The target is a nucleotidyltransferase domain-containing protein from Bacteroidota; the sequence shown may be one domain of it.

Target sequence: MKEVDPYFQNGLEDLIQLCQELAIEELYFFGSAIDGRFKPGQSDLDVLVKTALSDISHIVPLSVGLRKIYGTPVDVFHSAWPLHPELAAYLLHNKVKVYPPKVKLAETTAPAVE

Starting binder, a 69-residue minibinder: NSNGSPYSDAEHEAMLAEIRAQMMQIKADAMAKLRAAGLHSDEELEAIEAEMQLIIDRNMKKPRRFADQ

Binding has not been tested here: the structures and the effects described are both computed by a prediction model, not measured.

The first variant carries I55V + K62R, both in the binder's helix 2. The predicted effect is negative. In the starting design, I55 rests against the target's V60, S63 and W81. V55 keeps W81 and gains the target's I56, but loses V60 and S63. K62 forms salt bridges with the target's D44, D46 and D75 and lies along D75 and F77; R62 holds none of these in a lasting way. Arginine is also positively charged, so charge alone does not seem to be enough at this position, though the two mutations cannot be separated. The starting design remains the current lead.

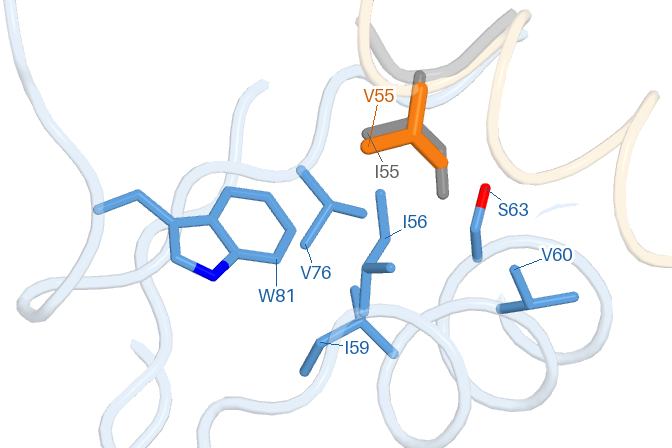
I55V in close-up, with the old side chain in gray, the new one in orange and the target's I56, I59, V60, S63, V76 and W81 in blue. The close-ups each come from a single predicted structure, whose polar contacts are dashed; the discussion ignores those that don't recur across predictions.

Next comes M23R + I56V, one mutation in each helix of the binder. The modelled interaction gets much weaker. M23 covers the target's W81 and P82. R23 still reaches W81 and adds an H-bond to the backbone of P82. The binder's I56 sits against the target's own I56, and V56 loses that contact. Valine is a smaller side chain, which probably leaves the target's isoleucine less well covered, but the charge brought in at position 23 may matter as well. The current lead does not change.

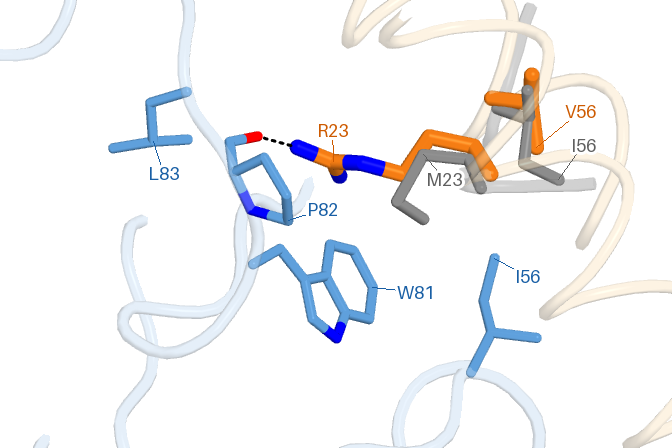
M23R and I56V in close-up, with the target's I56, W81, P82 and L83.

The next variant pairs S5A, in the binder's N-terminal loop, with I56M in helix 2. The predicted effect is strongly negative. S5 makes an H-bond to the target's E86, and A5, with no polar group on its side chain, makes none. M56 gives up the target's I56 and leans on W81 instead. Methionine is hydrophobic too, so greasy character by itself does not appear to replace what isoleucine does here. Which mutation costs more is left open, and the current lead stays.

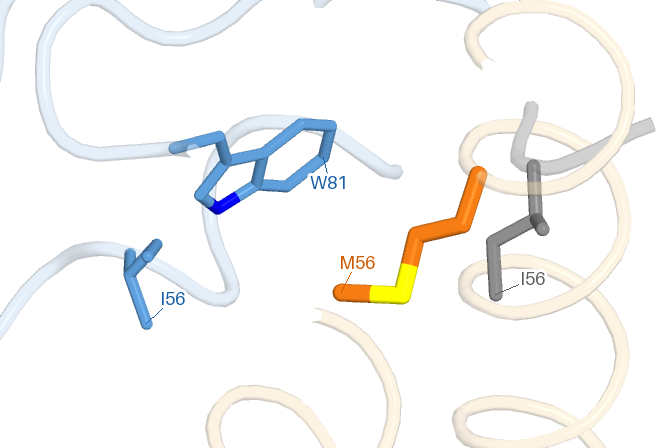
I56M in close-up, with the target's I56 and W81.

Four mutations follow together: Y7K in the loop, L16I in helix 1, and E51L + F66M in helix 2. The modelled interaction becomes much weaker, and the binder shifts on the target. Y7 loses H84, P85 and E86 when it becomes lysine, while I16 keeps the contact with H84 that L16 has. L51 retains V60 but gives up V64 and the salt bridge with R67. F66 lies against the target's F30, G31, L87 and Y90, and M66 touches none of them firmly. Losing two aromatic side chains probably weakens the grip, but the shift blurs cause and consequence. The current lead is kept.

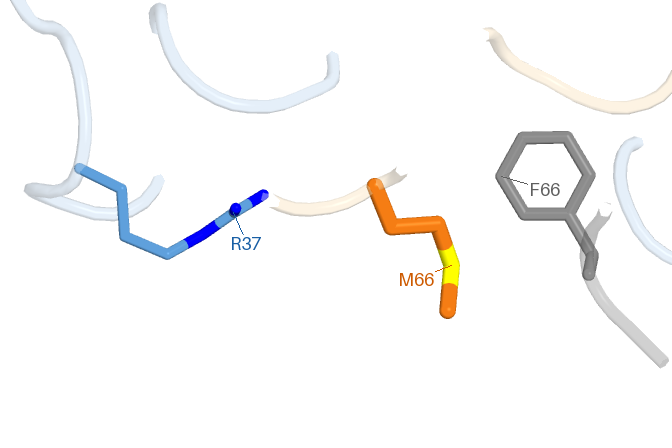
F66M in close-up, the old binder laid onto the new pose, with the target's R37.

Another set of four is P6D in the loop with I55L + R65I + F66L in helix 2. The predicted effect is strongly negative, and the model cannot place this binder with any confidence, so its new contacts cannot be read. What is known is what the old residues do: I55 covers V60, S63 and W81, F66 covers F30, G31, L87 and Y90, and P6 and R65 only graze the target's E86 and D46. Replacing phenylalanine with leucine removes an aromatic ring from a site that includes the target's F30 and Y90, which may be part of the problem. None of the four is carried forward.

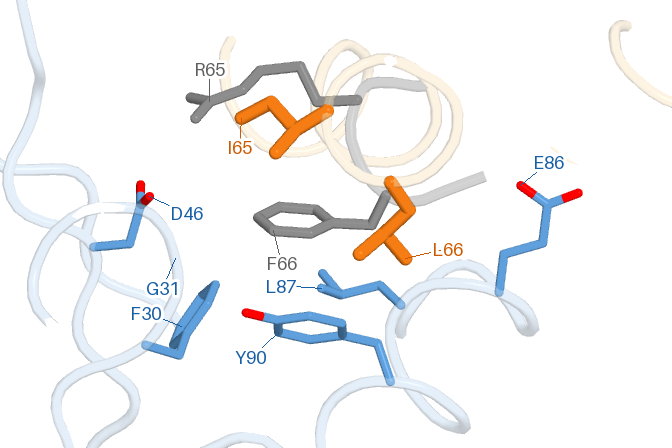
F66L and R65I in close-up, with the target's F30, G31, D46, E86, L87 and Y90.

The next variant combines S5K in the N-terminal loop, M52W + P63N in helix 2, and Q69Y at the C-terminal end. The predicted effect is positive. K5 loses the H-bond that S5 makes to E86 and finds no stable partner, and Y69 likewise lets go of the target's Y90. W52 spreads over I56, I59, V60 and W81, where M52 meets I56 and S57. N63 stays against H84, as P63 does, and adds an H-bond to the backbone of H84. Asparagine has a polar side chain and proline does not, so this new bond is a plausible contributor, but the gain belongs to the set. All four mutations enter the current lead.

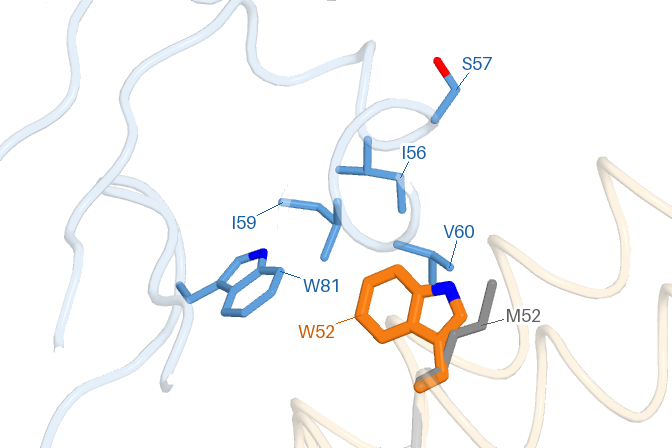
M52W in close-up, with the target's I56, S57, I59, V60 and W81.

On this lead, E18R in helix 1 is tried with N63Q in helix 2. The predicted effect is neutral. Neither E18 nor R18 has a lasting contact with the target. Q63 keeps the H-bond to the backbone of H84, adds one to the backbone of P82, and rests against F77, L83 and L87. Glutamine has the same amide group as asparagine on a longer side chain, which fits its wider reach, yet the extra contacts bring no visible gain. The current lead keeps E18 and N63.

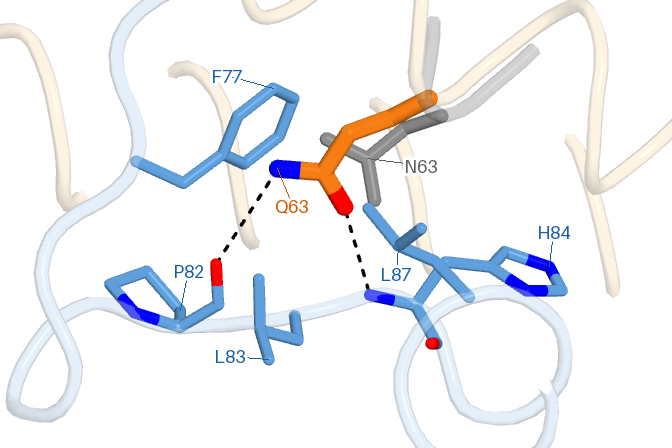
N63Q in close-up, with the target's F77, P82, L83, H84 and L87.

R58N + N63Y puts two mutations in helix 2. The modelled interaction is about as strong as before. R58 has salt bridges with the target's D44 and D75 and an H-bond to the backbone of V74; N58, uncharged and shorter, merely grazes V74 and D75. Y63 gives up the H-bond at H84 but lies across F77, L83, H84 and L87. The broad aromatic contact at 63 may make up for the charge lost at 58, although this variant cannot show that. The current lead is unchanged.

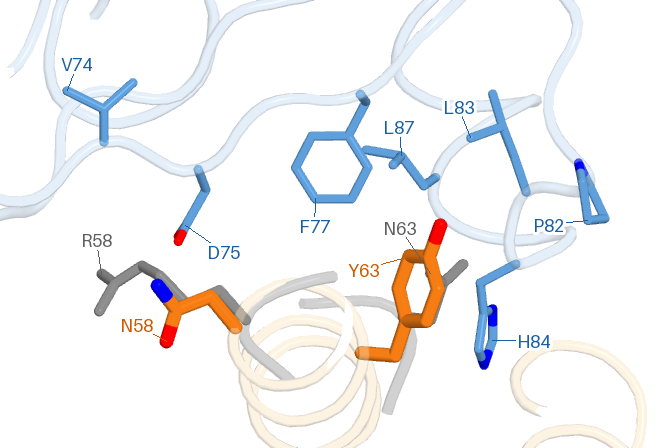
N63Y and R58N in close-up, with the target's V74, D75, F77, P82, L83, H84 and L87.

W52M in helix 2 is then combined with Y69Q at the C-terminal end, restoring the starting residue at both positions. The predicted effect is positive. M52 returns to the target's I56 and S57 and leaves I59, V60 and W81, while position 69 has no firm contact either way. Elsewhere, H12 and L16 settle on H84, and K33 forms a salt bridge with D55. A smaller side chain at 52 may let the rest of the binder sit better, even though it covers less itself. The current lead now differs from the starting design only by S5K and P63N.

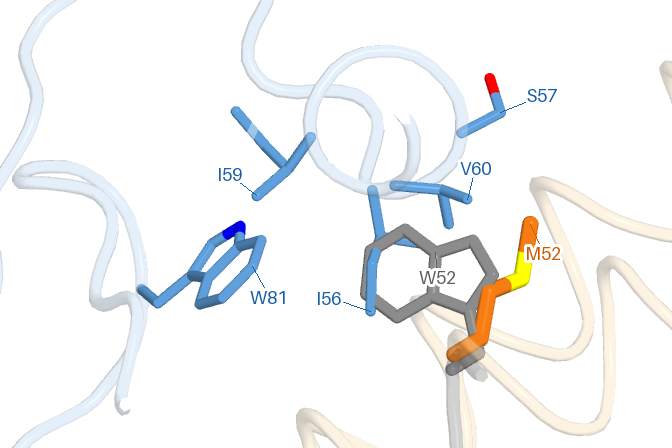
W52M in close-up, with the target's I56, S57, I59, V60 and W81.

Four mutations come next: I19A + Q22A in helix 1 and I48S + E51D in helix 2. The modelled interaction gets much weaker. I19 touches P82, L83 and H84, and A19 keeps only P82. A22 holds on to P82 just as Q22 does. I48 grazes V60, and S48 loses even that. D51 stays on V60 but drops V64 and the salt bridge with R67. Three of the four new side chains are smaller and the fourth, serine, is polar where isoleucine was greasy, so lost hydrophobic cover is a likely cause. The current lead stands.

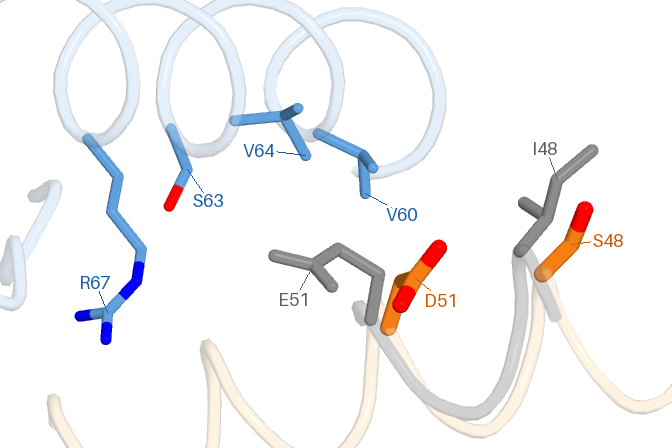
E51D and I48S in close-up, with the target's V60, S63, V64 and R67.

H12S in helix 1 is joined with E51I in helix 2. The predicted effect is neutral. S12 keeps the H-bond to the target's H84, though it no longer rests against that residue. I51 remains on V60 and V64 but cannot form the salt bridge with R67. Isoleucine is hydrophobic, like the two valines it meets, which may offset the missing charge pair. The current lead retains H12 and E51.

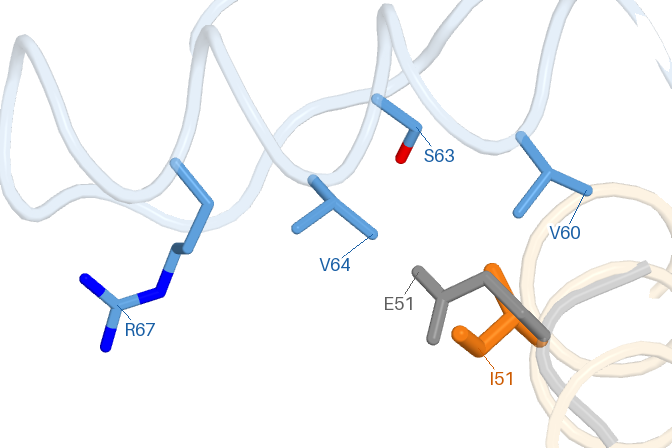
E51I in close-up, with the target's V60, S63, V64 and R67.

This variant has M15F + L34A in helix 1 and L54I + K62N in helix 2. The predicted effect is negative. F15 covers H84 and P85 as M15 does. A34 loses the contact with S57, and position 54 matters little to the interface before or after. K62 has salt bridges with D46 and D75; N62 reaches the same two acids through H-bonds and stays on F77. Asparagine carries no charge, so its hold on the acids is probably weaker, but L34A could share the cost. The current lead is not replaced.

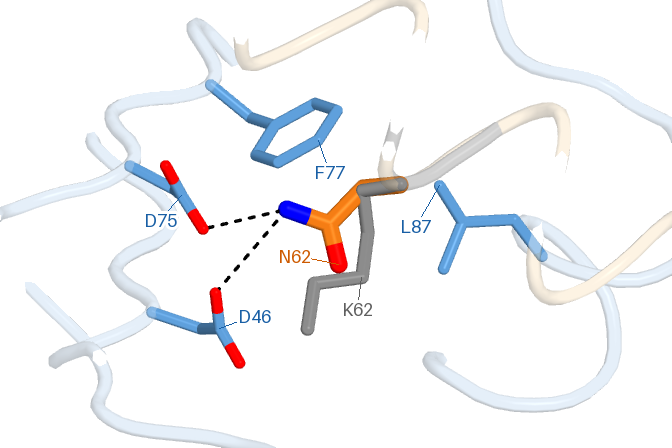
K62N in close-up, with the target's D46, D75, F77 and L87.

Q22M + M23K in helix 1 are tested with E51F + K62L in helix 2. The modelled interaction weakens greatly. M22 stays on P82, K23 keeps W81 but leaves P82, and F51 still covers V60 and V64 without the salt bridge to R67. L62 turns to F30, F77 and L87 and abandons both D46 and D75. A greasy side chain cannot pair with those acids, a likely part of the loss; the salt bridge between K33 and D55 also disappears. The current lead carries on as it was.

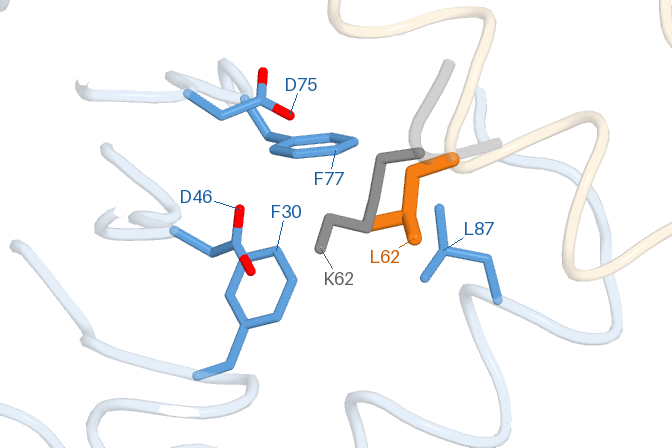
K62L in close-up, with the target's F30, D46, D75, F77 and L87.

H12N in helix 1 is paired with N63D in helix 2. The predicted effect is neutral. N12 keeps the H-bond to H84 but not the closer packing of H12. D63 does all that N63 does, lying against H84 and making an H-bond to its backbone. Both replacements are polar, which may be why these bonds survive. The current lead keeps its own residues.

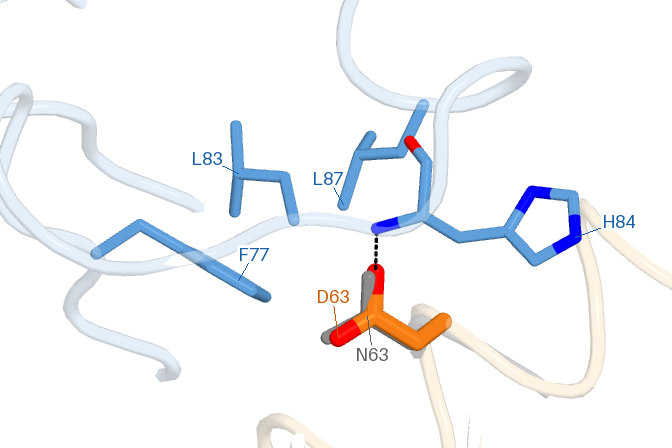
N63D in close-up, with the target's F77, L83, H84 and L87.

Q22N + I26M places two mutations in helix 1. The modelled interaction is essentially unchanged. N22 only brushes P82, where Q22 rests on it more fully. M26 covers the target's I56 and W81 exactly as I26 does. One hydrophobic side chain replaces another at 26, so the preserved contact is unsurprising. Neither mutation is adopted.

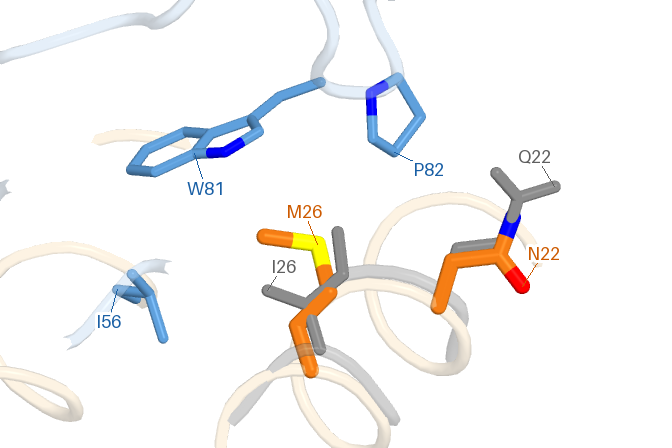
I26M and Q22N in close-up, with the target's I56, W81 and P82.

A30Q in helix 1 is combined with E51D in helix 2. The predicted effect is negative. A30 only skims D55, I56 and S57, whereas Q30 settles on D55 and S57 and makes an H-bond to S57. D51 keeps V60 but loses V64 and the salt bridge with R67. Aspartate has the same charge as glutamate on a shorter side chain, so reach is the probable shortfall at 51, and the new contacts at 30 do not make up the difference. The current lead holds.

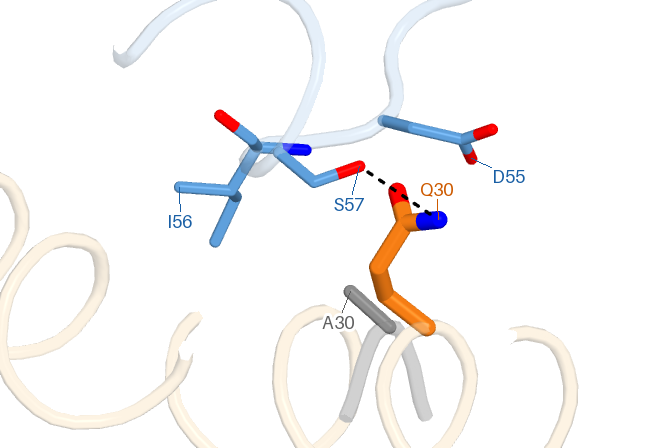
A30Q in close-up, with the target's D55, I56 and S57.

A30F in helix 1 is tried with E51M + I55Y + R58A in helix 2. The predicted effect is strongly negative. F30 gains firm contact with I56 and S57. M51 keeps V60 alone. Y55 stays with I59, V60 and S63 and adds an H-bond to S63, but loses W81. A58 gives up the salt bridges with D44 and D75 and the H-bond to the backbone of V74. Alanine can offer neither charge nor H-bond from its side chain, so the acidic patch is probably left unanswered, though four mutations share the result. The current lead stays.

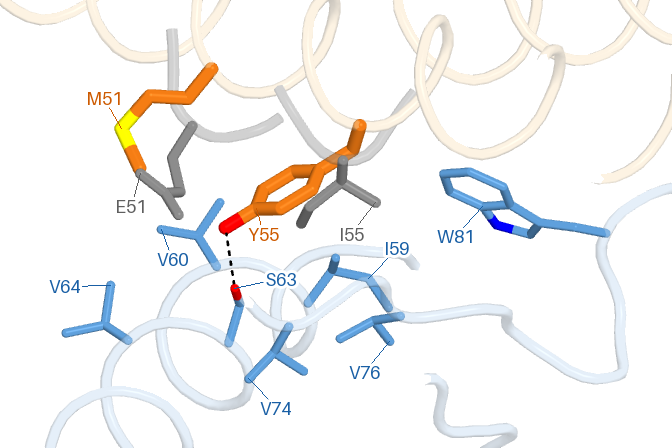
I55Y and E51M in close-up, with the target's I59, V60, S63, V64, V74, V76 and W81.

K33Y in helix 1 goes with A67H in helix 2. The modelled interaction gets weaker. K33 pairs with D55, and Y33, which has no positive charge, finds no lasting partner. A67 rests on H84, and H67 does not. F66 also loses its contact with E86, and the binder's I56 its contact with the target's I56. Loss of the K33 charge pair is a reasonable suspect, but the bulkier residue at 67 may be just as important. Neither mutation is carried forward.

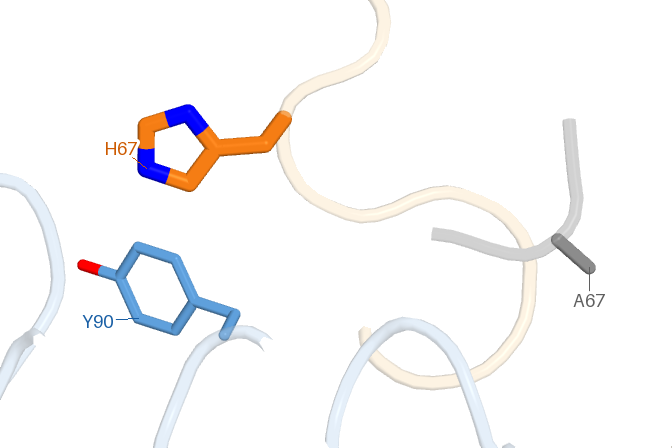
A67H in close-up, the old binder laid onto the new pose, with the target's Y90.

The best design overall is therefore the current lead, the starting design with S5K + P63N. Its modelled interaction is much stronger than that of the starting design. The two mutations are never tested apart; N63 has a visible new H-bond to the backbone of H84, while nothing in the contacts explains a benefit from K5.

Final binder: NSNGKPYSDAEHEAMLAEIRAQMMQIKADAMAKLRAAGLHSDEELEAIEAEMQLIIDRNMKKNRRFADQ

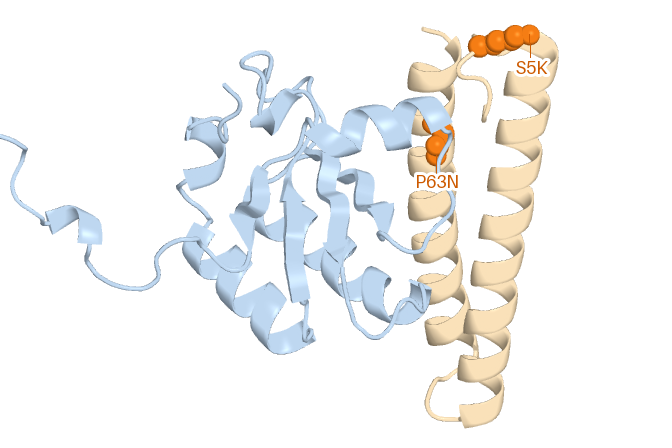
The whole final complex, with the target in pale blue, the binder in pale orange and the side chains that differ from the start as orange spheres.

What this target wants, as far as the predictions go, is a two-helix binder with a greasy face and a few well-placed charges. In helix 1, M15, L16, I19 and M23 cover the target's W81, P82, L83, H84 and P85. The predictions favor hydrophobic side chains here: both variants with a charged residue at 23 fare much worse, as does the one that trims I19 to alanine, always alongside other mutations. Position 26 accepts isoleucine or methionine against I56 and W81. Position 12 needs only a polar side chain that can keep an H-bond to H84, since histidine, serine and asparagine perform alike.

In helix 2, I55 and I56 look demanding. Every replacement tried at either one, even by another hydrophobic residue, comes in a variant with a negative effect, though never alone. M52 is favored over tryptophan, with the doubt that position 69 changes at the same time. F66 sits in a pocket lined by E86, L87 and Y90, and both variants that swap its ring for an aliphatic side chain do much worse.

The target's acids call for positive charge. K62 answers D46 and D75, and arginine, asparagine and leucine all appear there in weaker variants. K33 answers D55. R58 answers D44 and D75, but it is less clearly essential, because R58N costs nothing when Y63 comes with it. At 51, glutamate or isoleucine serves, each touching both V60 and V64; aspartate, leucine and methionine keep only V60 and occur only in weaker variants. Position 63 is forgiving: asparagine, glutamine, aspartate and tyrosine come out about equal.

The predictions advise against shortening side chains that face the hydrophobic patch, removing the lysine at 62, and trusting added contact for its own sake: W52, Q30 and F30 all touch more of the target without a better result to show for it.